# Reworking a small helical binder for RecX, mutation by mutation

The target here is the regulatory protein RecX from the bacterium Duncaniella, or possibly one domain of it. RecX proteins are best known for modulating the recombinase RecA. The binder is a 65-residue, three-helix miniprotein.

No laboratory measurements went into this account: the structures and the binding effects alike are computational predictions.

Target sequence: MRKLEELNFVDDFRYARAYAHDKLEYSGWGRNKIIQGLWAKRLSRAAIEQSLSEIEDEQYFDIARRVIKAKIRQSKEGVSTFDSRMKILRFAMQRGFEARIASSLLKDIIREMDDTDTDDETWDEQ

Starting binder sequence: SEEEKLRKLKKELGEEYLKEIGTDDEEEIEKLYEIFYVFFDEFIDAGMSDEEEFKRLFKKFMKNL

The predicted pose of the binder on its target:
Amino acid sequence: MRKLEELNFVDDFRYARAYAHDKLEYSGWGRNKIIQGLWAKRLSRAAIEQSLSEIEDEQYFDIARRVIKAKIRQSKEGVSTFDSRMKILRFAMQRGFEARIASSLLKDIIREMDDTDTDDETWDEQ
Amino acid sequence: SEEEKLRKLKKELGEEYLKEIGTDDEEEIEKLYEIFYVFFDEFIDAGMSDEEEFKRLFKKFMKNL
């Protein structure tokens, strides 16, 4: 009985790790949505927490940035107004990305867009 | 300073919002409060300042979330 229970915990940890990896990489889900999915599958708190702790910050931020950029490109309104920016943030939060992270990444993306638009590099080269 | 005044206002409105939250789950409360802070900062950055308009827009944002 104890060995079978221990094997079940190992299987849960493997499942949660694979689930978190697949949803992040191939579905573009943030942690909040991954957690909800694992809770719905009745995974233990310990397995869920470990699967999330194994996600590398750089990978997570890159995927979140990609998801946000794709939504911006899809949006005809862009990001010039409060309403347009809140629509982007709502989308990112609905995909499970934390509000603080989504907001920080959106601000970085907007700053990068402004720097590119205001770059006089082409003028100087002429 | 204006930054200190805005920080105080954000805290006061945030505490008011916390009283409206209907869960005792600390992790859920933290997530909701983080959303509030992000929305407040974006609202102020957009040049808006009306407290009644903030509450209306925030309620609508959360309802659609």

## The site and the starting interface

The binder sat on a mostly helical surface of the target. Its center was greasy, with Phe82, Met86, Leu89 and Met93 in a patch and Ala99 close by. Around this lay positive charge (Arg45, Arg85, Arg90, Arg100 and Lys107) and polar residues such as Asn32, Gln94 and Ser103.

Most of the binder's contacts came from its second helix. Glu27 paired with the target's Arg45, Glu42 with Arg85 and Asp45 with Lys107, while Ile35, Val38 and Phe39 covered greasy ground. From the third helix, Phe61 reached Met86, Arg90 and Met93, and Asn64 met Arg90 and Gln94. The first helix made no listed contacts.

Each mutant below was built on the working design, meaning the best design so far, and compared with it.

## Glutamate 27 to alanine, lysine 31 to phenylalanine, phenylalanine 39 to leucine

After these three mutations, the predicted affinity for the target was lower, and the starting design remained the working design. Glu27 had held a salt bridge to the target's Arg45, and Ala27 held nothing. Lys31 had packed against Asn32, which Phe31 only grazed. Leu39 kept Met86 but let go of Phe82. One likely factor is the lost charge pairing, since alanine cannot answer an arginine, but the three changes were not separated.

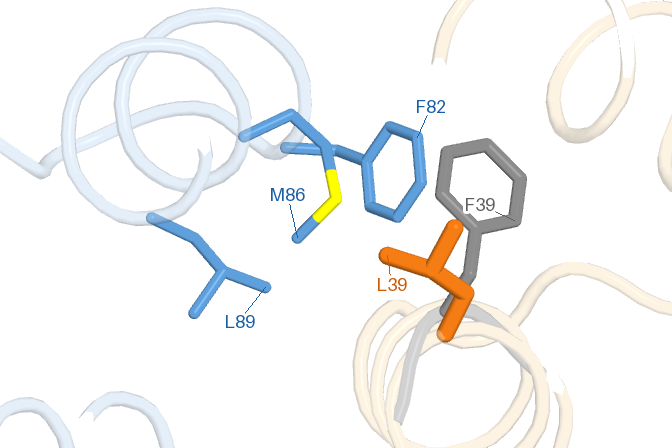
Close-up of phenylalanine 39 to leucine near the target's Phe82, Met86 and Leu89, with the old side chain in gray, the new one in orange and the target's residues in blue. Each close-up shows one of several predicted models, with close polar atoms joined by dashes; a bond that most other predictions lack is treated as absent in the text.

## Glutamate 34 to leucine, methionine 48 to leucine, asparagine 64 to aspartate

Our model suggested that this trio hindered recognition of the target, so the working design did not change. Glu34 had packed on the target's Ala99 and Arg100, and its side chain hydrogen-bonded to the backbone of Arg100; Leu34 made no steady contact. Leu48 still covered Phe82. Asp64 kept the contacts of Asn64 and added a salt bridge to Arg90, yet the mutant ranked lower. Leucine cannot hydrogen-bond through its side chain, which may have contributed.

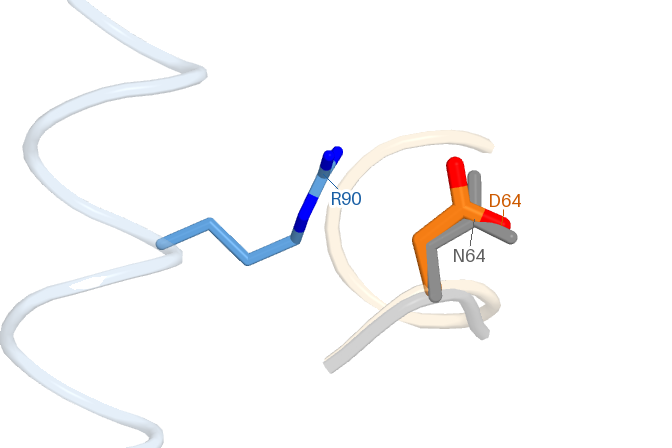
Close-up of asparagine 64 to aspartate beside the target's Arg90.

## Tyrosine 33 to leucine, glutamate 42 to tryptophan, lysine 59 to glutamate

This mutant was predicted to associate with the target more readily than the working design, and it took over that role. Residues 33 and 59 touched nothing steadily before or after. Glu42 had packed on the target's Phe82, Met86 and Leu89 and paired with Arg85. Trp42 gave up that salt bridge but still packed on Arg85 and Met86, reached Leu106, Lys107 and Ile110, and hydrogen-bonded to Ser103. A large aromatic surface probably suited this mixed patch, though the other two mutations cannot be ruled out as contributors.

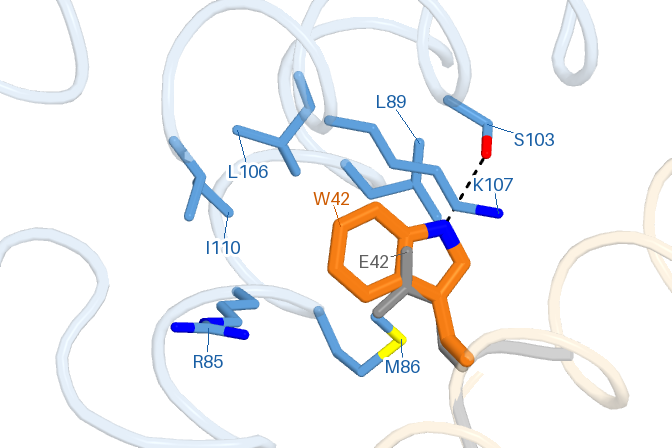
Close-up of glutamate 42 to tryptophan, with the target's Arg85, Met86, Leu89, Ser103, Leu106, Lys107 and Ile110.

## Phenylalanine 61 to valine, asparagine 64 to methionine, leucine 65 to methionine

After these mutations, the predicted affinity for the target was lower, and the tryptophan design was kept. Phe61 had packed on the target's Met86, Arg90 and Met93, whereas Val61 only brushed Arg90. Met64 held on to Arg90 and the backbone hydrogen bond to Gln94, and Met65 kept Arg90 and Met93. The clearest loss was at position 61, where valine is probably too small to fill the space of a phenylalanine.

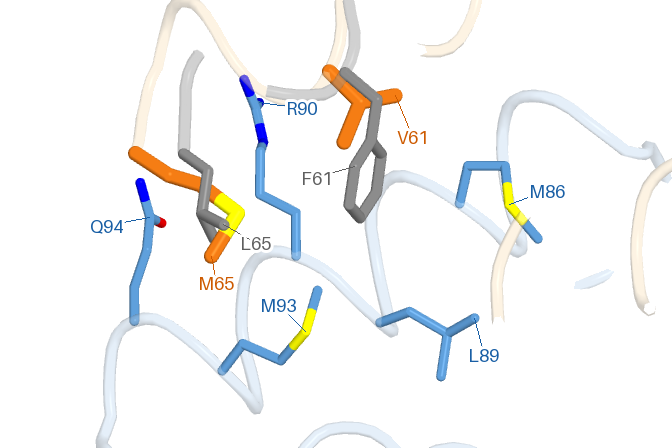
Close-up of phenylalanine 61 to valine and leucine 65 to methionine, with the target's Met86, Leu89, Arg90, Met93 and Gln94.

## Isoleucine 35 to threonine, phenylalanine 39 to leucine, leucine 57 to phenylalanine

Our model suggested that this combination enhanced recognition of the target, and it became the working design. Thr35 still packed on the target's Met93. Phe39 had covered Phe82 and Met86, while Leu39 merely skimmed Met86 and Leu89. At position 57 the reverse happened: leucine had only grazed Phe82, and phenylalanine packed on both Phe82 and Met86. The aromatic contact seems to have moved from the second helix to the third. Lys31 also settled against Asn32. The same change at position 39 had appeared earlier in a losing mutant, so its effect may depend on its partners.

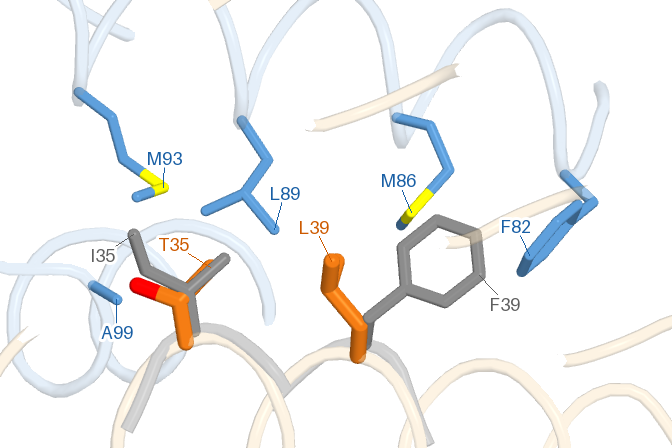
Close-up of isoleucine 35 to threonine and phenylalanine 39 to leucine, with the target's Phe82, Met86, Leu89, Met93 and Ala99.

## Glutamate 27 to aspartate, leucine 39 to lysine, phenylalanine 57 to tyrosine

This mutant was predicted to associate with the target much less readily than the working design, which stayed in place. The model could not settle on a dependable bound arrangement, so no new contacts can be read. At stake were Glu27's salt bridge to the target's Arg45, Leu39's light touch on Met86 and Leu89, and Phe57's packing on Phe82 and Met86. A charged lysine beside greasy residues is one plausible problem, but the trio was not untangled.

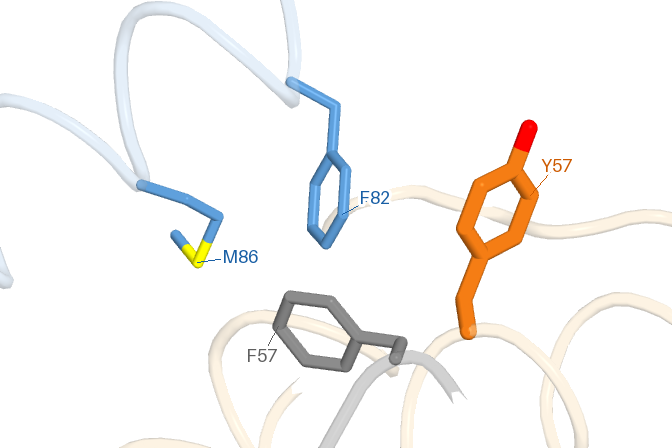
Close-up of phenylalanine 57 to tyrosine, laid onto the earlier design's pose, with the target's Phe82 and Met86.

## Glutamate 27 to aspartate, tryptophan 42 to tyrosine, phenylalanine 61 to arginine

After these mutations, the predicted affinity for the target was far lower, and the working design stood. Again the binding pose was too uncertain to interpret. The residues replaced were Glu27, paired with the target's Arg45; Trp42, with its broad contacts and hydrogen bond to Ser103; and Phe61, packed on Met86, Leu89, Arg90 and Met93. Arg61 would bring positive charge toward the target's own Arg90, a likely source of repulsion.

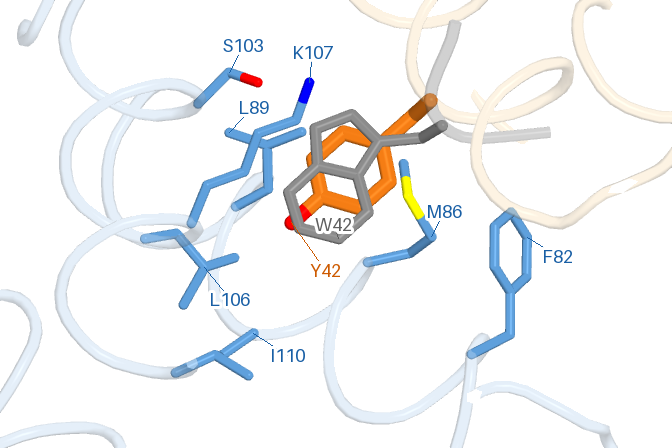
Close-up of tryptophan 42 to tyrosine, with the target's Phe82, Met86, Leu89, Ser103, Leu106, Lys107 and Ile110.

## Leucine 33 to tyrosine, tryptophan 42 to tyrosine, phenylalanine 57 to leucine

Our model suggested that this set strongly hindered recognition of the target, and the working design was retained. This time the contacts could be read. Tyr42 kept most of tryptophan's neighbors but lost Ile110, and its hydrogen bond shifted to the backbone of Ser103. Leu57 kept Phe82 and lost Met86. Elsewhere, Lys31 left Asn32 and Asp45 lost its salt bridge to Lys107. Smaller side chains at 42 and 57 probably covered less of the surface. Residue 33 had no steady contact either way.

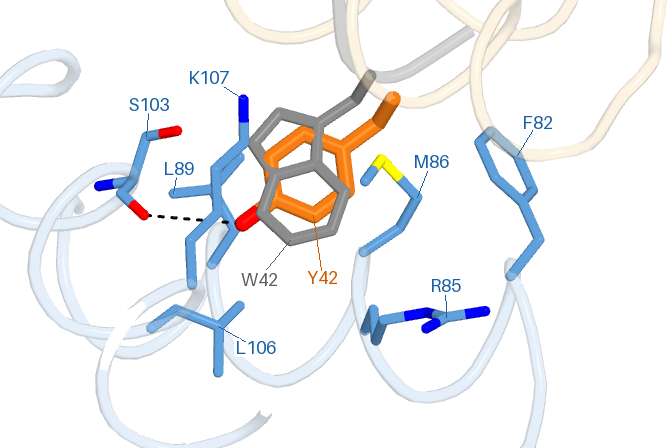
Close-up of tryptophan 42 to tyrosine, with the target's Phe82, Arg85, Met86, Leu89, Ser103, Leu106 and Lys107.

## Glutamate 34 to leucine, phenylalanine 57 to leucine, leucine 65 to tryptophan

This mutant was predicted to associate with the target less readily than the working design, which was carried forward unchanged. Glu34 had hydrogen-bonded to the backbones of the target's Ala99 and Arg100; Leu34 just grazed those residues, probably because it has no polar group to offer them. Leu57 again lost Met86. Trp65 exchanged Met93 for Arg90 and Gln94, while neighboring Asn64 lost its own contacts with those same two residues.

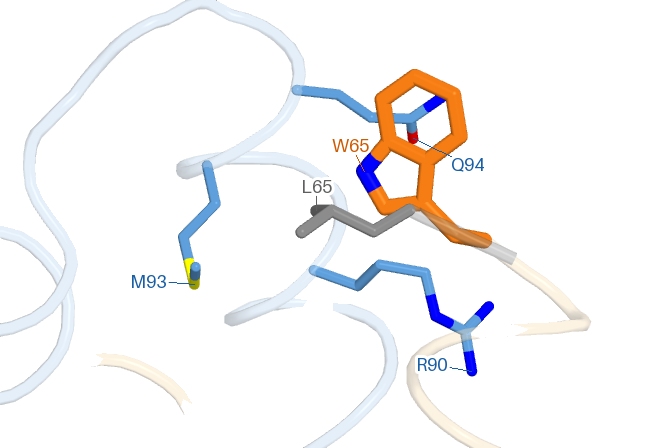
Close-up of leucine 65 to tryptophan, with the target's Arg90, Met93 and Gln94.

## Tryptophan 42 to phenylalanine, alanine 46 to lysine, asparagine 64 to aspartate

After these mutations, the predicted affinity for the target was lower, so the working design held. Phe42 still packed on the target's Met86, Ser103, Leu106 and Lys107 and picked up Leu89, but it lost Arg85, Ile110 and the hydrogen bond to Ser103. Phenylalanine is smaller and has no polar group, which may explain part of the drop. Lys46 still packed on Phe82, and Asp64 matched Asn64's contacts, this time without a salt bridge.

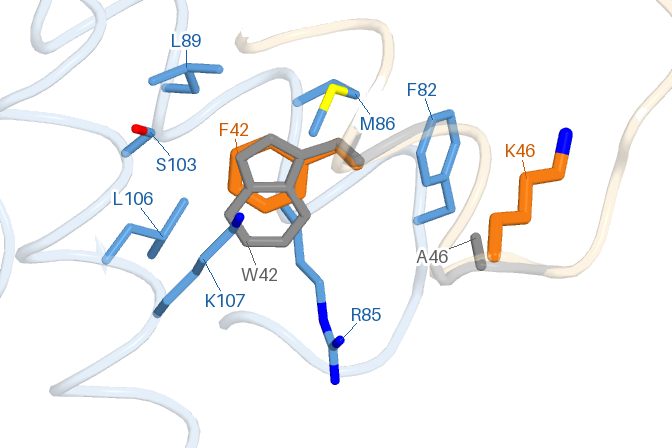
Close-up of tryptophan 42 to phenylalanine and alanine 46 to lysine, with the target's Phe82, Arg85, Met86, Leu89, Ser103, Leu106 and Lys107.

## Glutamate 3 to arginine, leucine 18 to isoleucine, phenylalanine 43 to tyrosine

Our model suggested that these mutations left recognition of the target about the same, and the working design was not replaced. Residues 3 and 18, on the first helix, had no steady contact before or after. Both Phe43 and Tyr43 lightly touched the target's Phe82. Lys31's packing on Asn32 and Asp45's salt bridge to Lys107 disappeared, yet the ranking hardly moved, and the contacts do not show why.

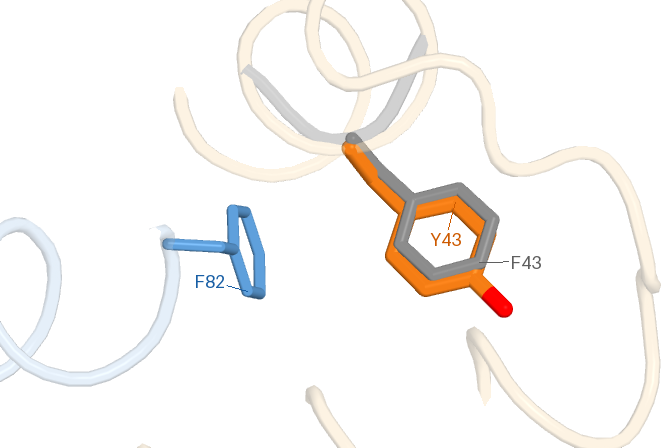
Close-up of phenylalanine 43 to tyrosine beside the target's Phe82.

## Leucine 39 to phenylalanine, phenylalanine 43 to leucine, phenylalanine 61 to leucine

This mutant was predicted to associate with the target much less readily than the working design, which remained the reference. Phe39 packed more fully than leucine, on the target's Met86, Leu89 and Met93, and Leu43 packed on Phe82. Leu61, however, kept only Met86 from Phe61's packing, plus a backbone hydrogen bond to Arg90. The loss of an aromatic ring at 61 may have outweighed the gains, though the mutations were not tested apart.

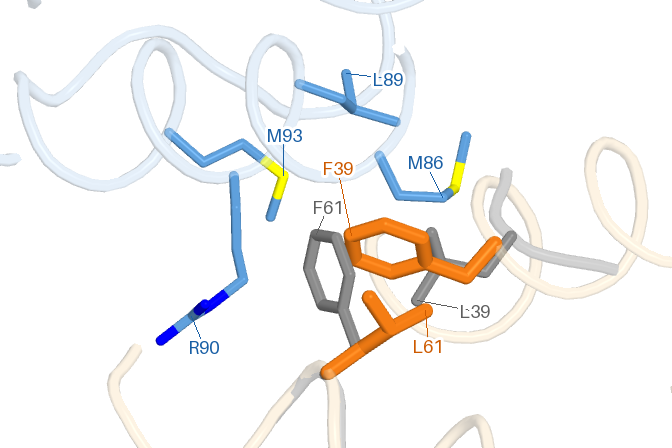
Close-up of phenylalanine 61 to leucine and leucine 39 to phenylalanine, with the target's Met86, Leu89, Arg90 and Met93.

## Glutamate 27 to arginine, leucine 39 to tyrosine, tryptophan 42 to phenylalanine

After these mutations, the predicted affinity for the target was far lower, and the working design was kept. Arg27 lost the salt bridge to the target's Arg45 and only brushed Ile35; two positive charges facing each other would be expected to repel. Tyr39 packed on Phe82 and Met86, more than Leu39 had managed. Phe42 again lacked the contacts with Arg85 and Ile110 and the hydrogen bond to Ser103. Lys31 lost its hold on Asn32, and Phe57 lost Phe82.

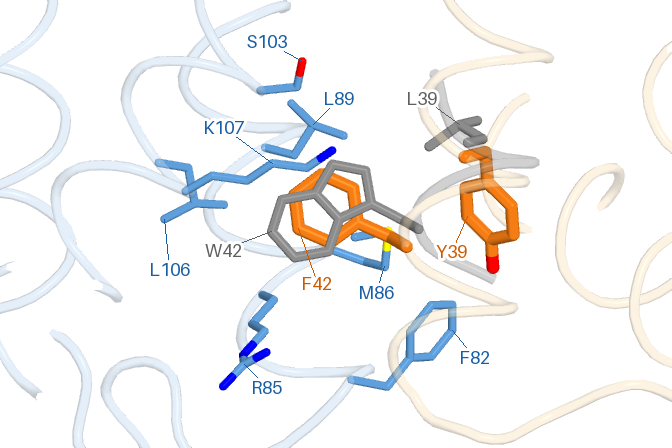
Close-up of tryptophan 42 to phenylalanine and leucine 39 to tyrosine, with the target's Phe82, Arg85, Met86, Leu89, Ser103, Leu106 and Lys107.

## Tryptophan 42 to valine, phenylalanine 57 to tryptophan, phenylalanine 61 to glutamate

Our model suggested that this trio severely hindered recognition of the target, leaving the working design in place. Val42 touched only the target's Phe82, having lost every contact tryptophan had made, probably because it is so much smaller. Trp57 matched Phe57's contacts with Phe82 and Met86. Glu61 gained a salt bridge to Arg90 but lost Leu89 and Met93.

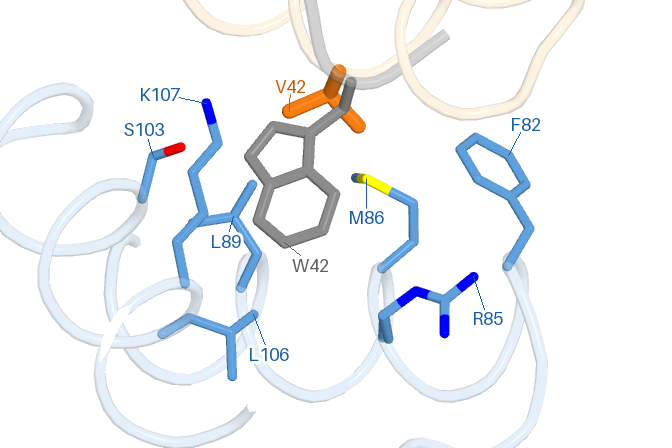
Close-up of tryptophan 42 to valine, with the target's Phe82, Arg85, Met86, Leu89, Ser103, Leu106 and Lys107.

## Glutamate 34 to alanine, valine 38 to tyrosine, alanine 46 to leucine

This mutant was predicted to associate with the target much less readily than the working design, which carried on. No trustworthy pose emerged, so the new contacts are unknown. In the working design, Glu34 gripped the backbones of the target's Ala99 and Arg100, Val38 packed on Ala99, and Ala46 lay against Phe82. All three replacements changed side-chain size, and a bulky tyrosine may have been hard to fit at 38.

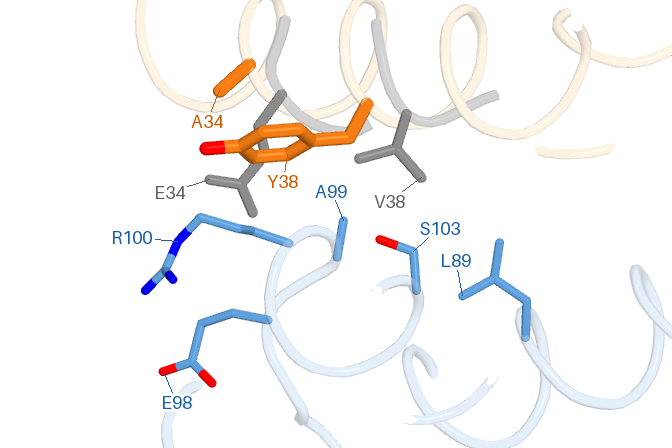
Close-up of valine 38 to tyrosine and glutamate 34 to alanine, with the target's Leu89, Glu98, Ala99, Arg100 and Ser103.

## Lysine 31 to leucine, glutamate 34 to valine, asparagine 64 to tyrosine

After these mutations, the predicted affinity for the target was far lower, and the working design was left as it stood. The model gave no reliable pose here either. Lys31 had hydrogen-bonded to the target's Asn32, and Glu34 to the backbones of Ala99 and Arg100; leucine and valine side chains can do neither, a plausible part of the loss. Asn64 had packed on Arg90, with a backbone hydrogen bond to Gln94.

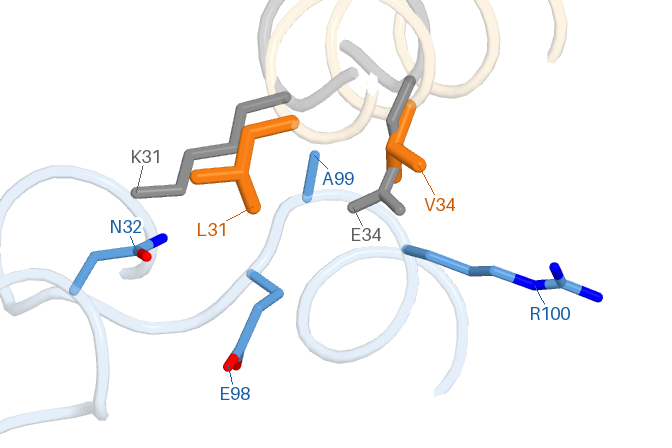
Close-up of lysine 31 to leucine and glutamate 34 to valine, laid onto the earlier design's pose, with the target's Asn32, Glu98, Ala99 and Arg100.

## The final design

The best design overall was the one that introduced Thr35, Leu39 and Phe57 on top of Leu33, Trp42 and Glu59. It was predicted to bind better than the starting design, with a confidently modelled interface.

Final binder sequence: SEEEKLRKLKKELGEEYLKEIGTDDEEEIEKLLETFYVLFDWFIDAGMSDEEEFKRFFEKFMKNL

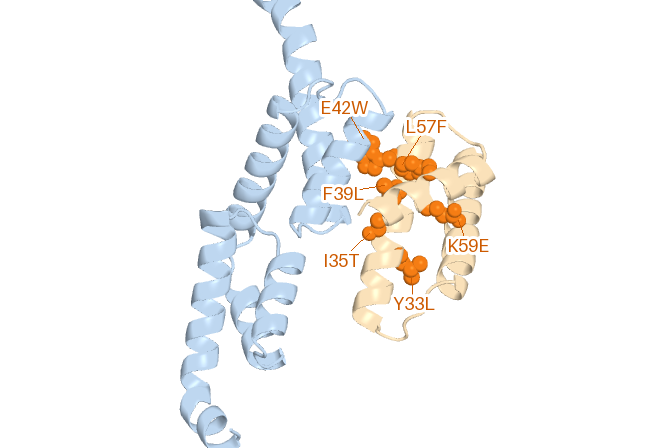
The whole final complex, with the target in pale blue, the binder in pale orange and the side chains that differ from the start as orange spheres.

## What this target wants from a binder

The predictions favor a broad aromatic residue at binder position 42, above the target's Met86, Leu106, Lys107 and Ile110. Tryptophan arrived in a winning mutant, and every mutant that replaced it with tyrosine, phenylalanine or valine ranked lower. Position 61 seems to want phenylalanine against Met86, Leu89, Arg90 and Met93: valine, leucine, arginine and glutamate all appeared in losing mutants, even when glutamate formed a salt bridge. Phenylalanine also looks favorable at 57, over Phe82 and Met86, while leucine there twice lost Met86.

Around that greasy core, the predictions favor polar and charged partners. Glutamate at 27 suits Arg45, and glutamate at 34 suits the exposed backbone of Ala99 and Arg100; leucine, alanine and valine at 34 all came with lower rankings. Lysine at 31 suits Asn32, and asparagine at 64 was never improved upon.

The things to avoid are positive charge facing Arg45 or Arg90, small side chains at 42 and 61, and greasy ones at 34. Extra packing is no guarantee either: larger aromatics at 39 made more contacts within mutants that fared much worse. Because mutations always came in threes, these are leanings for each position, not isolated effects, and whether any of these designs truly binds remains unknown.